Q: How does an antibody grip a stretch of strands and loops where lysines and an arginine lie among acidic and hydrophobic side chains? The target is the acyl-coenzyme A thioesterase THEM4 from a Marinimicrobia bacterium.

Target sequence: MEIRDNNKCFVCGSDNERGLKLSFKVGDGKANTEFISPPHLQGYDGILHGGIISTILDEVMVKATGEKVVTVELTVKFLKPIPTGKKIIFHGRVSKVTKKIIFASSEAKDKDGNAFAIATGKYFRLDY

Starting Fv: VH: QVQLQQWGAGLLKPSETLSLTCGVYGESLKNVVLSWVRQPPGKRLEWIGEIDVDWPPKYHPSLKSRVTISLDMSKNQFSLNLTSVTAADTAVYFCARGRFKKSNGLEPWGQGTLVTVSS VL: DIQMTQSPSFVSASVGDRVTITCRASQGIDIMVAWYQQKPGKAPKLVIYATDELKSGVPSRFSGSGSGTEFTLTISSLQPEDFATYYCQHDFLYPSFGQGTKLEIK

Predicted complex (target, then binder):
């Protein structure tokens, strides 16, 4: 099966009507994005769903790799609930690169640096 | 080759503000993480905080209320301010550089500045 | 906070000995561990990063291993210049260092 980007990624695809449409600032081995959750992405009343948090933590690590990859492992630790409507900054960074796998980590924080969630991930390199 | 040089006053009275500057030579600040680490006499290394050009500063929670790390891109420098010092802040202070992709290692380090807070 | 507990705190050893130093993290930190060598009056020097990656210019007698919560630094044949204090460090959220292992000549 060919793995292709059709601009409909749930997180960053501009052609996904129901997607988050996030823009990422990408550096060499790092990436970041900002997110303010609309109310309809809640889990419990007024609380951003952990699945949405996990999706953004994964994508910011994918962007940090700077290459075509697929997620092999994602581990998320939820530290504090994120209210919907609160601006959260997601940072991802590469921690190690091997022949087949890229290791990365990511954090969800507010403007004051308070951490709400953290993650690690392993990404299989497709073009290696 | 990248080098870090640090400077600032090393003798303070209680309640004063510690202020140190670190210059980065031989590399742009664009894709690095810049850290401050301290070592009280005879004790372990303590991470204070870090700054990156694209991210807000991150500080150790125990110091967050007193610490400010700032970046000056025009001078290729970064600084540490620690307010309301006490004798417990007596330590050798180091600046250090981290790089993305090359893992979480800090290299190189500045030469260190002994800061003594009089009793 | 994730704490790093280093053992032993002190090693007395001879040139040629094999030395192993262990760090245990209070929570999983994946592979985000570095090891430093520090001599008196000097800044730390990076030895190992990303658990097992040798910093360029560091002798091959140094090696690192581990994952998750347990990590080791091994010096396979101790040399006179290796007597120093060694620190492990994790870099998951708020970095922290182990308390150090002082390696002294027997």
């Amino acid at each position: 099966m060919e793995i292709r980007d059709n601009n409909k990624c749930f997180v960053c695809g501009s052609d996904n009507e129901r997607g988050l449409k996030l823009s990422f600032k990408v550096g060499d081995g790092k990436a970041n994005t900002e997110f303010i959750s609309p109310p309809h992405l809640q889990g419990y009343d007024g609380i951003l769903h952990g699945g949405i948090i996990s999706t953004i933590l994964d994508e910011v690590m994918v962007k940090a790799t700077g290459e075509k990859v697929v997620t092999v492992e994602l581990t998320v630790k939820f530290l504090k609930p994120i209210p919907t409507g609160k601006k959260i900054i997601f940072h991802g960074r590469v921690s190690k690169v091997t022949k087949k796998i890229i290791f990365a980590s990511s954090e969800a924080k507010d403007k004051d640096g308070n951490a709400f969630a953290i993650a690690t991930g392993k990404y299989f390199r497709l073009d290696y | 080759q990248v080098q870090l040089q640090q400077w600032g006053a090393g003798l303070l009275k209680p309640s004063e503000t510690l202020s140190l500057t670190c210059g980065v030579y031989g590399e742009s600040l664009k894709n690095v993480v810049l850290s401050w680490v301290r070592q009280p006499p005879g004790k372990r290394l303590e991470w204070i905080g870090e700054i990156d050009v694209d991210w807000p500063p991150k500080y150790h929670p125990s110091l967050k209320s007193r610490v400010t790390i700032s970046l000056d891109m025009s001078k290729n420098q970064f600084s540490l301010n620690l307010t309301s010092v006490t004798a417990a802040d007596t330590a050798v202070y180091f600046c250090a550089r981290g790089r993305f992709k090359k893992s979480n290692g800090l290299e190189p380090w500045g030469q260190g500045t002994l800061v003594t807070v009089s009793s | 906070d994730i704490q790093m507990t280093q053992s032993p705190s002190f090693v007395s050893a001879s040139v040629g000995d094999r030395v192993t130093i262990t760090c245990r993290a209070s929570q999983g930190i994946d592979i985000m561990v570095a090891w430093y060598q520090q001599k008196p009056g000097k800044a730390p020097k990076l030895v190992i990063y990303a658990t097992d990656e040798l910093k360029s210019g560091v002798p091959s007698r140094f090696s690192g291993s581990g994952s998750g919560t347990e990590f080791t630094l091994t010096i396979s044949s101790l040399q006179p210049e290796d007597f120093a204090t060694y620190y492990c460090q994790h870099d998951f959220l708020y970095p922290s260092f182990g308390q150090g292992t002082k390696l002294e000549i027997k």

A: It has to suit both the charges and the shape. Every complex discussed here is modelled, and every outcome is a prediction rather than a measurement. Numbering runs sequentially along each chain; antibody residues carry VH or VL, and unprefixed residues belong to the target. Each mutant is made from, and compared with, the working design, the best so far.

Q: What does VH D52Q + VH K58R do?

A: VH D52 forms a salt bridge with K30, while VH K58 pairs with E107 and lies near K109. Predicted affinity falls sharply. The mutant cannot be placed reliably, so lost charge pairing at K30 is only a possible cause.

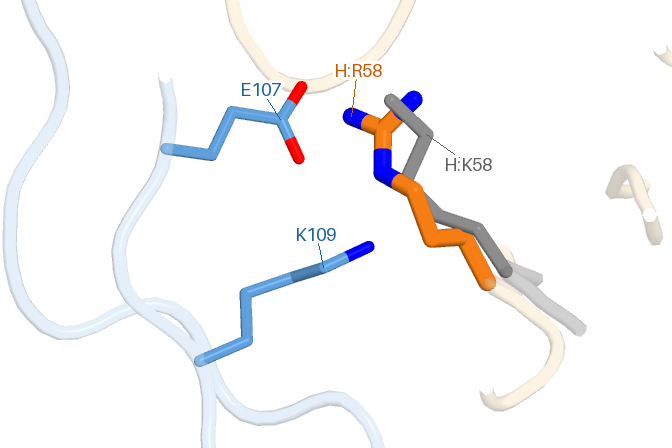
VH K58R near E107 and K109, with the old side chain gray, the new one orange and target residues blue. Each close-up shows one of several predicted models, with close polar atoms joined by dashes; the text goes by what most predictions agree on, which may be fewer bonds.

Q: And VL D30E + VL D52S?

A: VL D30 rests against T120, and VL D52 pairs with K96. The modelled interaction gets much weaker. VL E30 reaches K122 but also approaches acidic E73, while VL S52 only grazes K96. Repulsion and the lost salt bridge may both contribute.

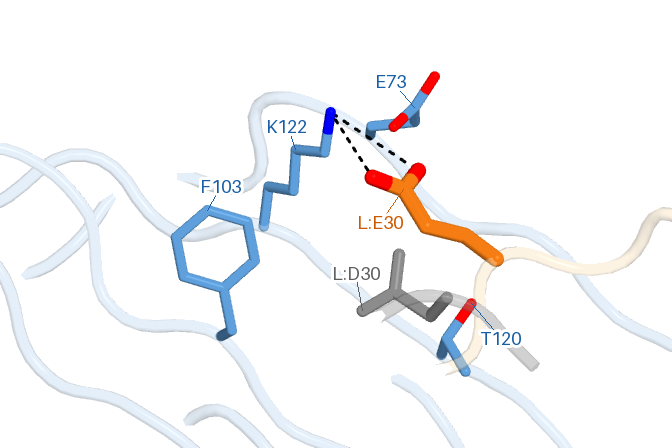
VL D30E with target E73, F103, T120 and K122.

Q: What about VH D54N + VL A50P?

A: VH D54 bridges K25 and K30, and VL A50 touches K96. The pair is predicted to be severely damaging. No trustworthy arrangement emerges; removing the charge or constraining the backbone with proline could be responsible.

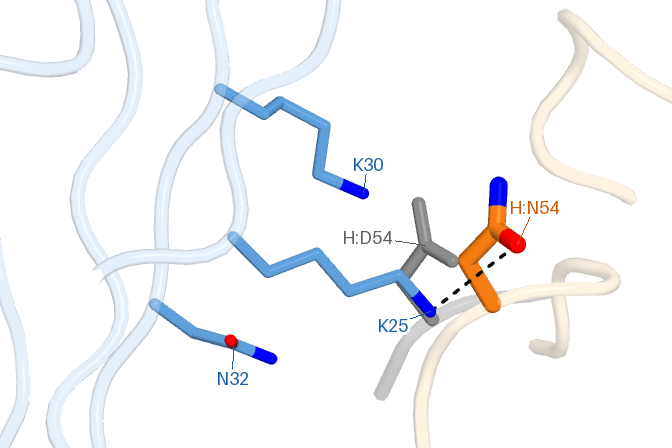
VH D54N with target K25, K30 and N32.

Q: How does VH F100Y + VL F92L fare?

A: VH F100, in CDR-H3, lies against G29, K30 and R93; VL F92, in CDR-L3, covers I118, A119 and T120. Predicted affinity rises, and this becomes the working design. Tyrosine keeps the same partners, while leucine retains only I118. These contacts do not explain the gain, and neither mutation can be credited alone.

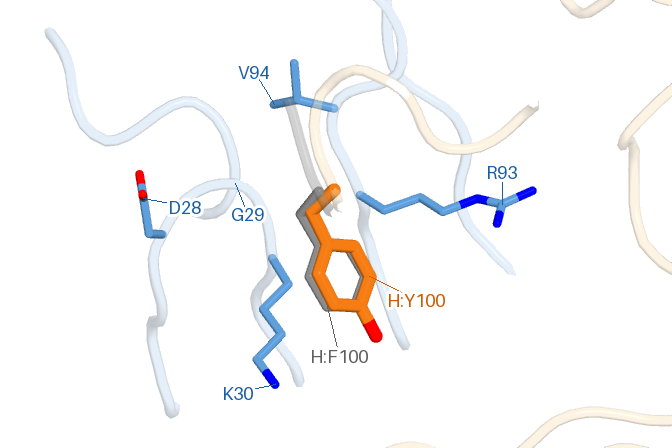
VH F100Y with target D28, G29, K30, R93 and V94.

Q: VH S103 only brushes S95. What happens with VH S103A?

A: It is computed to be favorable and is carried forward. The alanine has no stable target contact, but VL M32 now meets S95. Removing the hydroxyl may help indirectly, by letting neighboring loops settle differently.

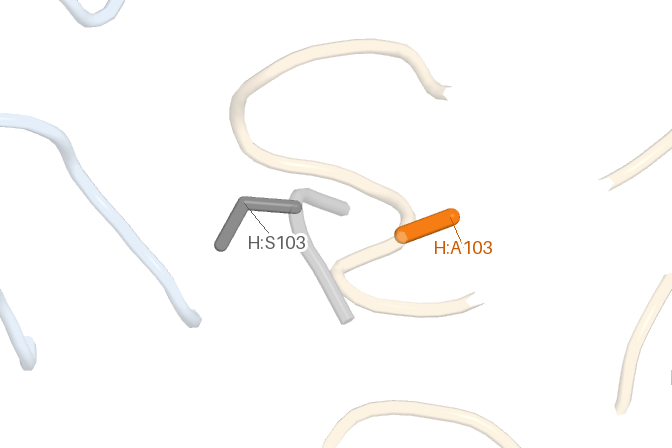
VH S103A, with the previous binder laid onto the new pose and no target residue close enough to draw.

Q: And VH Y100D, replacing the ring against G29, K30 and R93?

A: Predicted affinity falls steeply. Despite the nearby positive charges, aspartate finds no lasting partner, and VH K101 loses its backbone hydrogen bond to V94. This spot probably needs a broad surface against the lysine and arginine side chains more than an opposite charge.

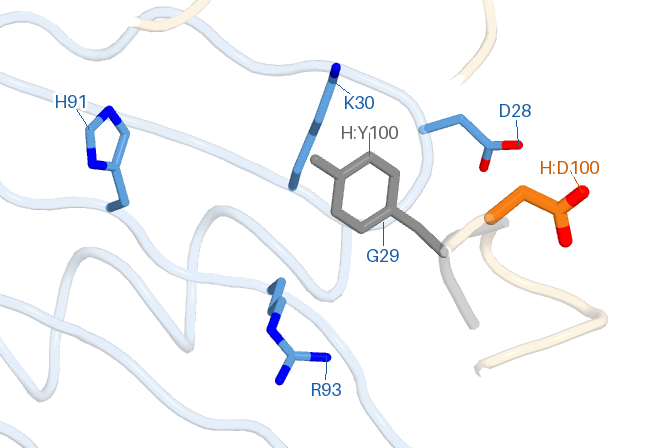
VH Y100D with target D28, G29, K30, H91 and R93.

Q: What about VH Y100F + VH N104G?

A: The tyrosine touches G29, K30 and R93, whereas VH N104 has no persistent target contact. The modelled interaction gets stronger, and both mutations are kept. The restored phenylalanine holds the same partners, and VH W55 gains contact with R93. Glycine stays off the target but might ease the shape of CDR-H3, though its effect is not isolated.

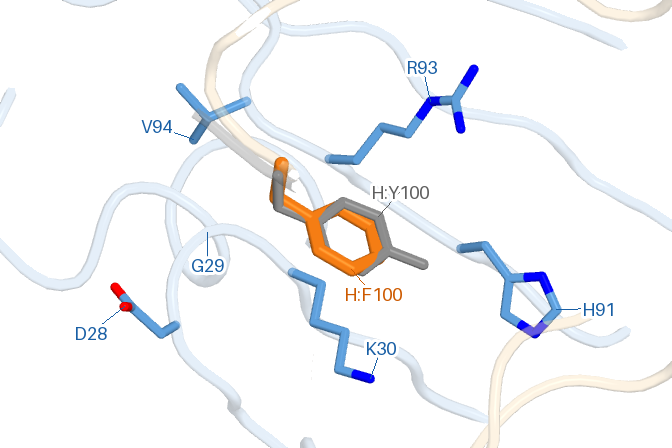
VH Y100F with target D28, G29, K30, H91, R93 and V94.

Q: What comes of VH A103M + VL L93F?

A: In the working design, VH A103 now touches S95 and shares a backbone hydrogen bond with it; VL L93 sits against E107, A115 and I118. The pair is computed to be highly unfavorable. Methionine keeps the hydrogen bond and reaches R93, and phenylalanine keeps leucine's partners, but VL A50 loses a backbone hydrogen bond to K96. The extra bulk may disturb the fit.

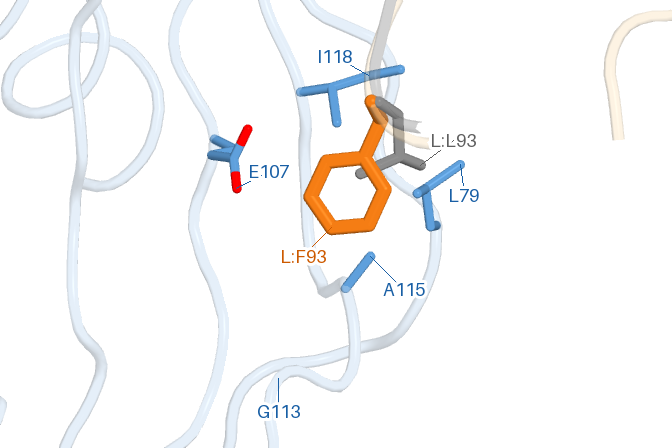
VL L93F with target L79, E107, G113, A115 and I118.

Q: And VH W55T + VL Q27E?

A: VH W55 spans K30, N32, H91 and R93, while VL Q27 hydrogen-bonds to K77. Predicted affinity falls a long way. Threonine retains only H91, and glutamate forms a salt bridge with K77. That bridge apparently cannot make up for the broad indole surface.

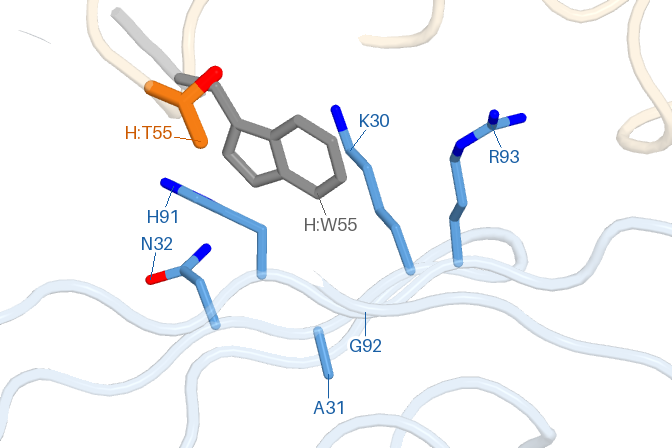
VH W55T with target K30, N32, H91 and R93 among the residues drawn.

Q: VH D54 pairs with K25 and K30. What does VH D54V do?

A: The modelled interaction gets weaker. Valine still touches K30, but both salt bridges disappear. Since this mutation comes alone, it suggests that the carboxylate contributes something hydrophobic contact does not replace.

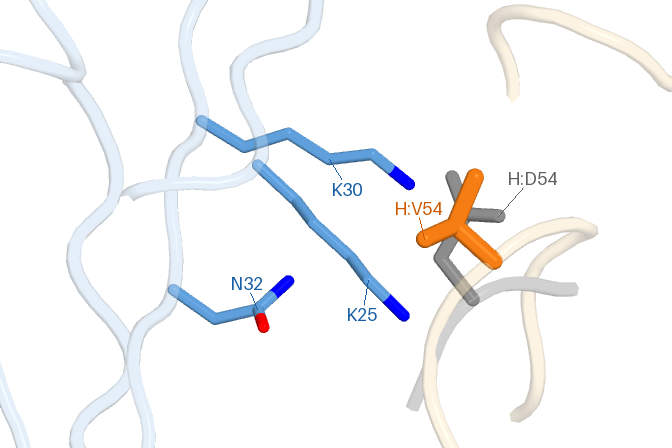
VH D54V with target K25, K30 and N32.

Q: How about VL D30F + VL Y94D?

A: VL D30 contacts T120, and VL Y94 skims G113 and A115. The combination is predicted to be very damaging. Phenylalanine spreads over F103, T120 and K122, while aspartate holds no target partner. Elsewhere, R93 loses its salt bridge with VH E50 and its contact with VH W55, so wider disruption may outweigh the local gain.

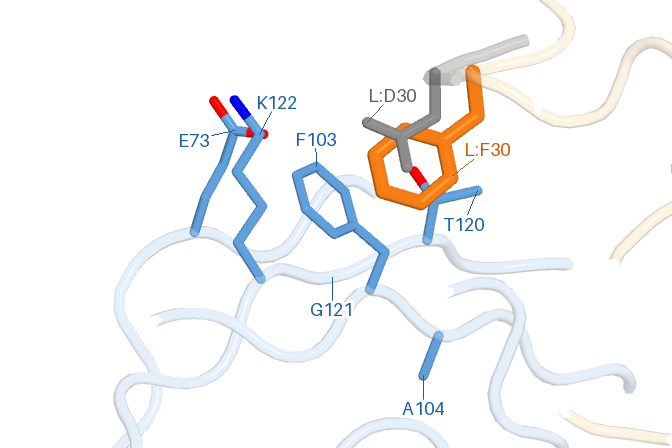
VL D30F with nearby target residues including E73, F103, T120 and K122.

Q: What follows from VH D52G + VL L92I?

A: VH D52 pairs with K30, and VL L92 leans on I118. Predicted affinity falls sharply. Glycine makes no lasting contact, and isoleucine scarcely reaches I118 and T120. CDR-H2 gains backbone hydrogen bonds but also loses the salt bridges from VH E50 to R93 and VH D54 to K30, suggesting a costly loop rearrangement.

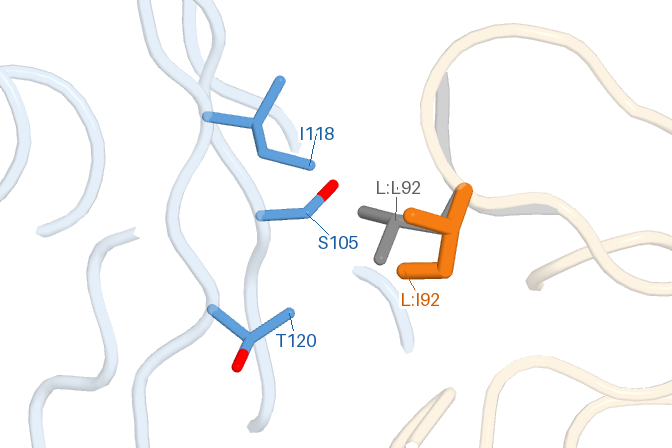
VL L92I with target S105, I118 and T120.

Q: And VH V33G + VL L93F?

A: VH V33 lightly touches R93, and VL L93 meets E107, A115 and I118. This is computed to be strongly unfavorable. Glycine loses that light touch, and phenylalanine keeps the same neighbors, so the contacts explain little. Crowding by the ring or reduced support for CDR-H1 are possibilities.

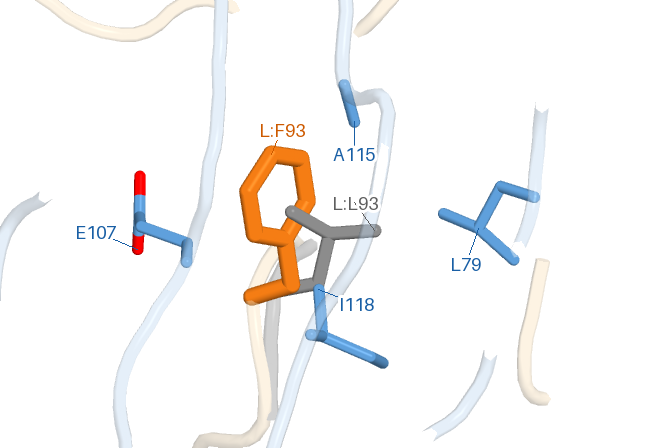
VL L93F with target L79, E107, A115 and I118.

Q: What about VH F100L + VL Y94M?

A: VH F100 covers G29, K30 and R93, while VL Y94 grazes G113 and A115. The modelled interaction gets far weaker. Leucine misses G29, methionine has no stable target contact, and VL L93 loses E107. Either aromatic ring may be helping to maintain the fit.

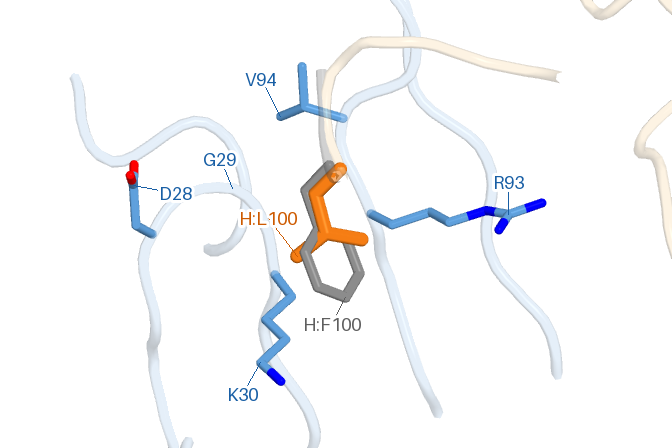
VH F100L with target D28, G29, K30, R93 and V94.

Q: Which design comes out best overall?

A: The one carrying VH S103A + VH N104G + VL F92L, with VH F100 back as it began. Its predicted affinity is far above that of the starting Fv, and its interface is modelled with confidence.

Final Fv: VH: QVQLQQWGAGLLKPSETLSLTCGVYGESLKNVVLSWVRQPPGKRLEWIGEIDVDWPPKYHPSLKSRVTISLDMSKNQFSLNLTSVTAADTAVYFCARGRFKKAGGLEPWGQGTLVTVSS VL: DIQMTQSPSFVSASVGDRVTITCRASQGIDIMVAWYQQKPGKAPKLVIYATDELKSGVPSRFSGSGSGTEFTLTISSLQPEDFATYYCQHDLLYPSFGQGTKLEIK

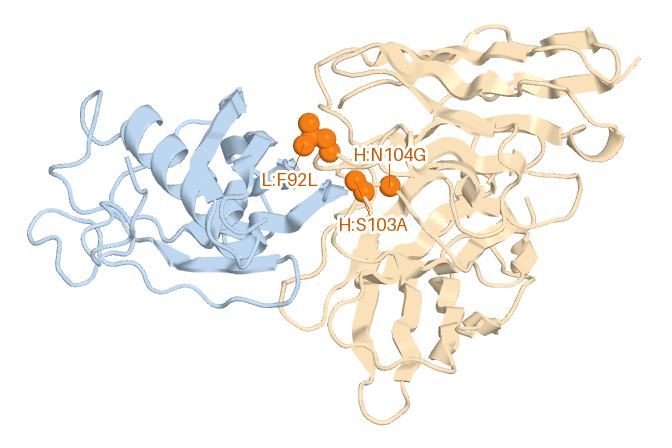
The final complex, with the target pale blue, the binder pale orange and side chains that differ from the start as orange spheres.

Q: So what does this target want from a binder?

A: The predictions favor acidic side chains facing its positive charges: VH D52 and VH D54 at K30, the latter also at K25, VH E50 and VL D91 at R93, and VL D52 at K96. Of these, only VH D54 is examined alone. Conversely, VH K58 and VH K101 pair with E107 and D28.

They also favor aromatic rings at VH W55 and VH F100 against K30 and R93, leucines at VL L92 and VL L93 beside I118, and small residues at VH A103 and VH G104, next to where the CDR-H3 backbone hydrogen-bonds to V94 and S95.

They argue against neutralizing the paired acids or trading those rings for small polar residues, even an acid beside positive charges. Enlarging VL L93 or replacing VL Y94 also looks risky, although that evidence comes only from double mutants.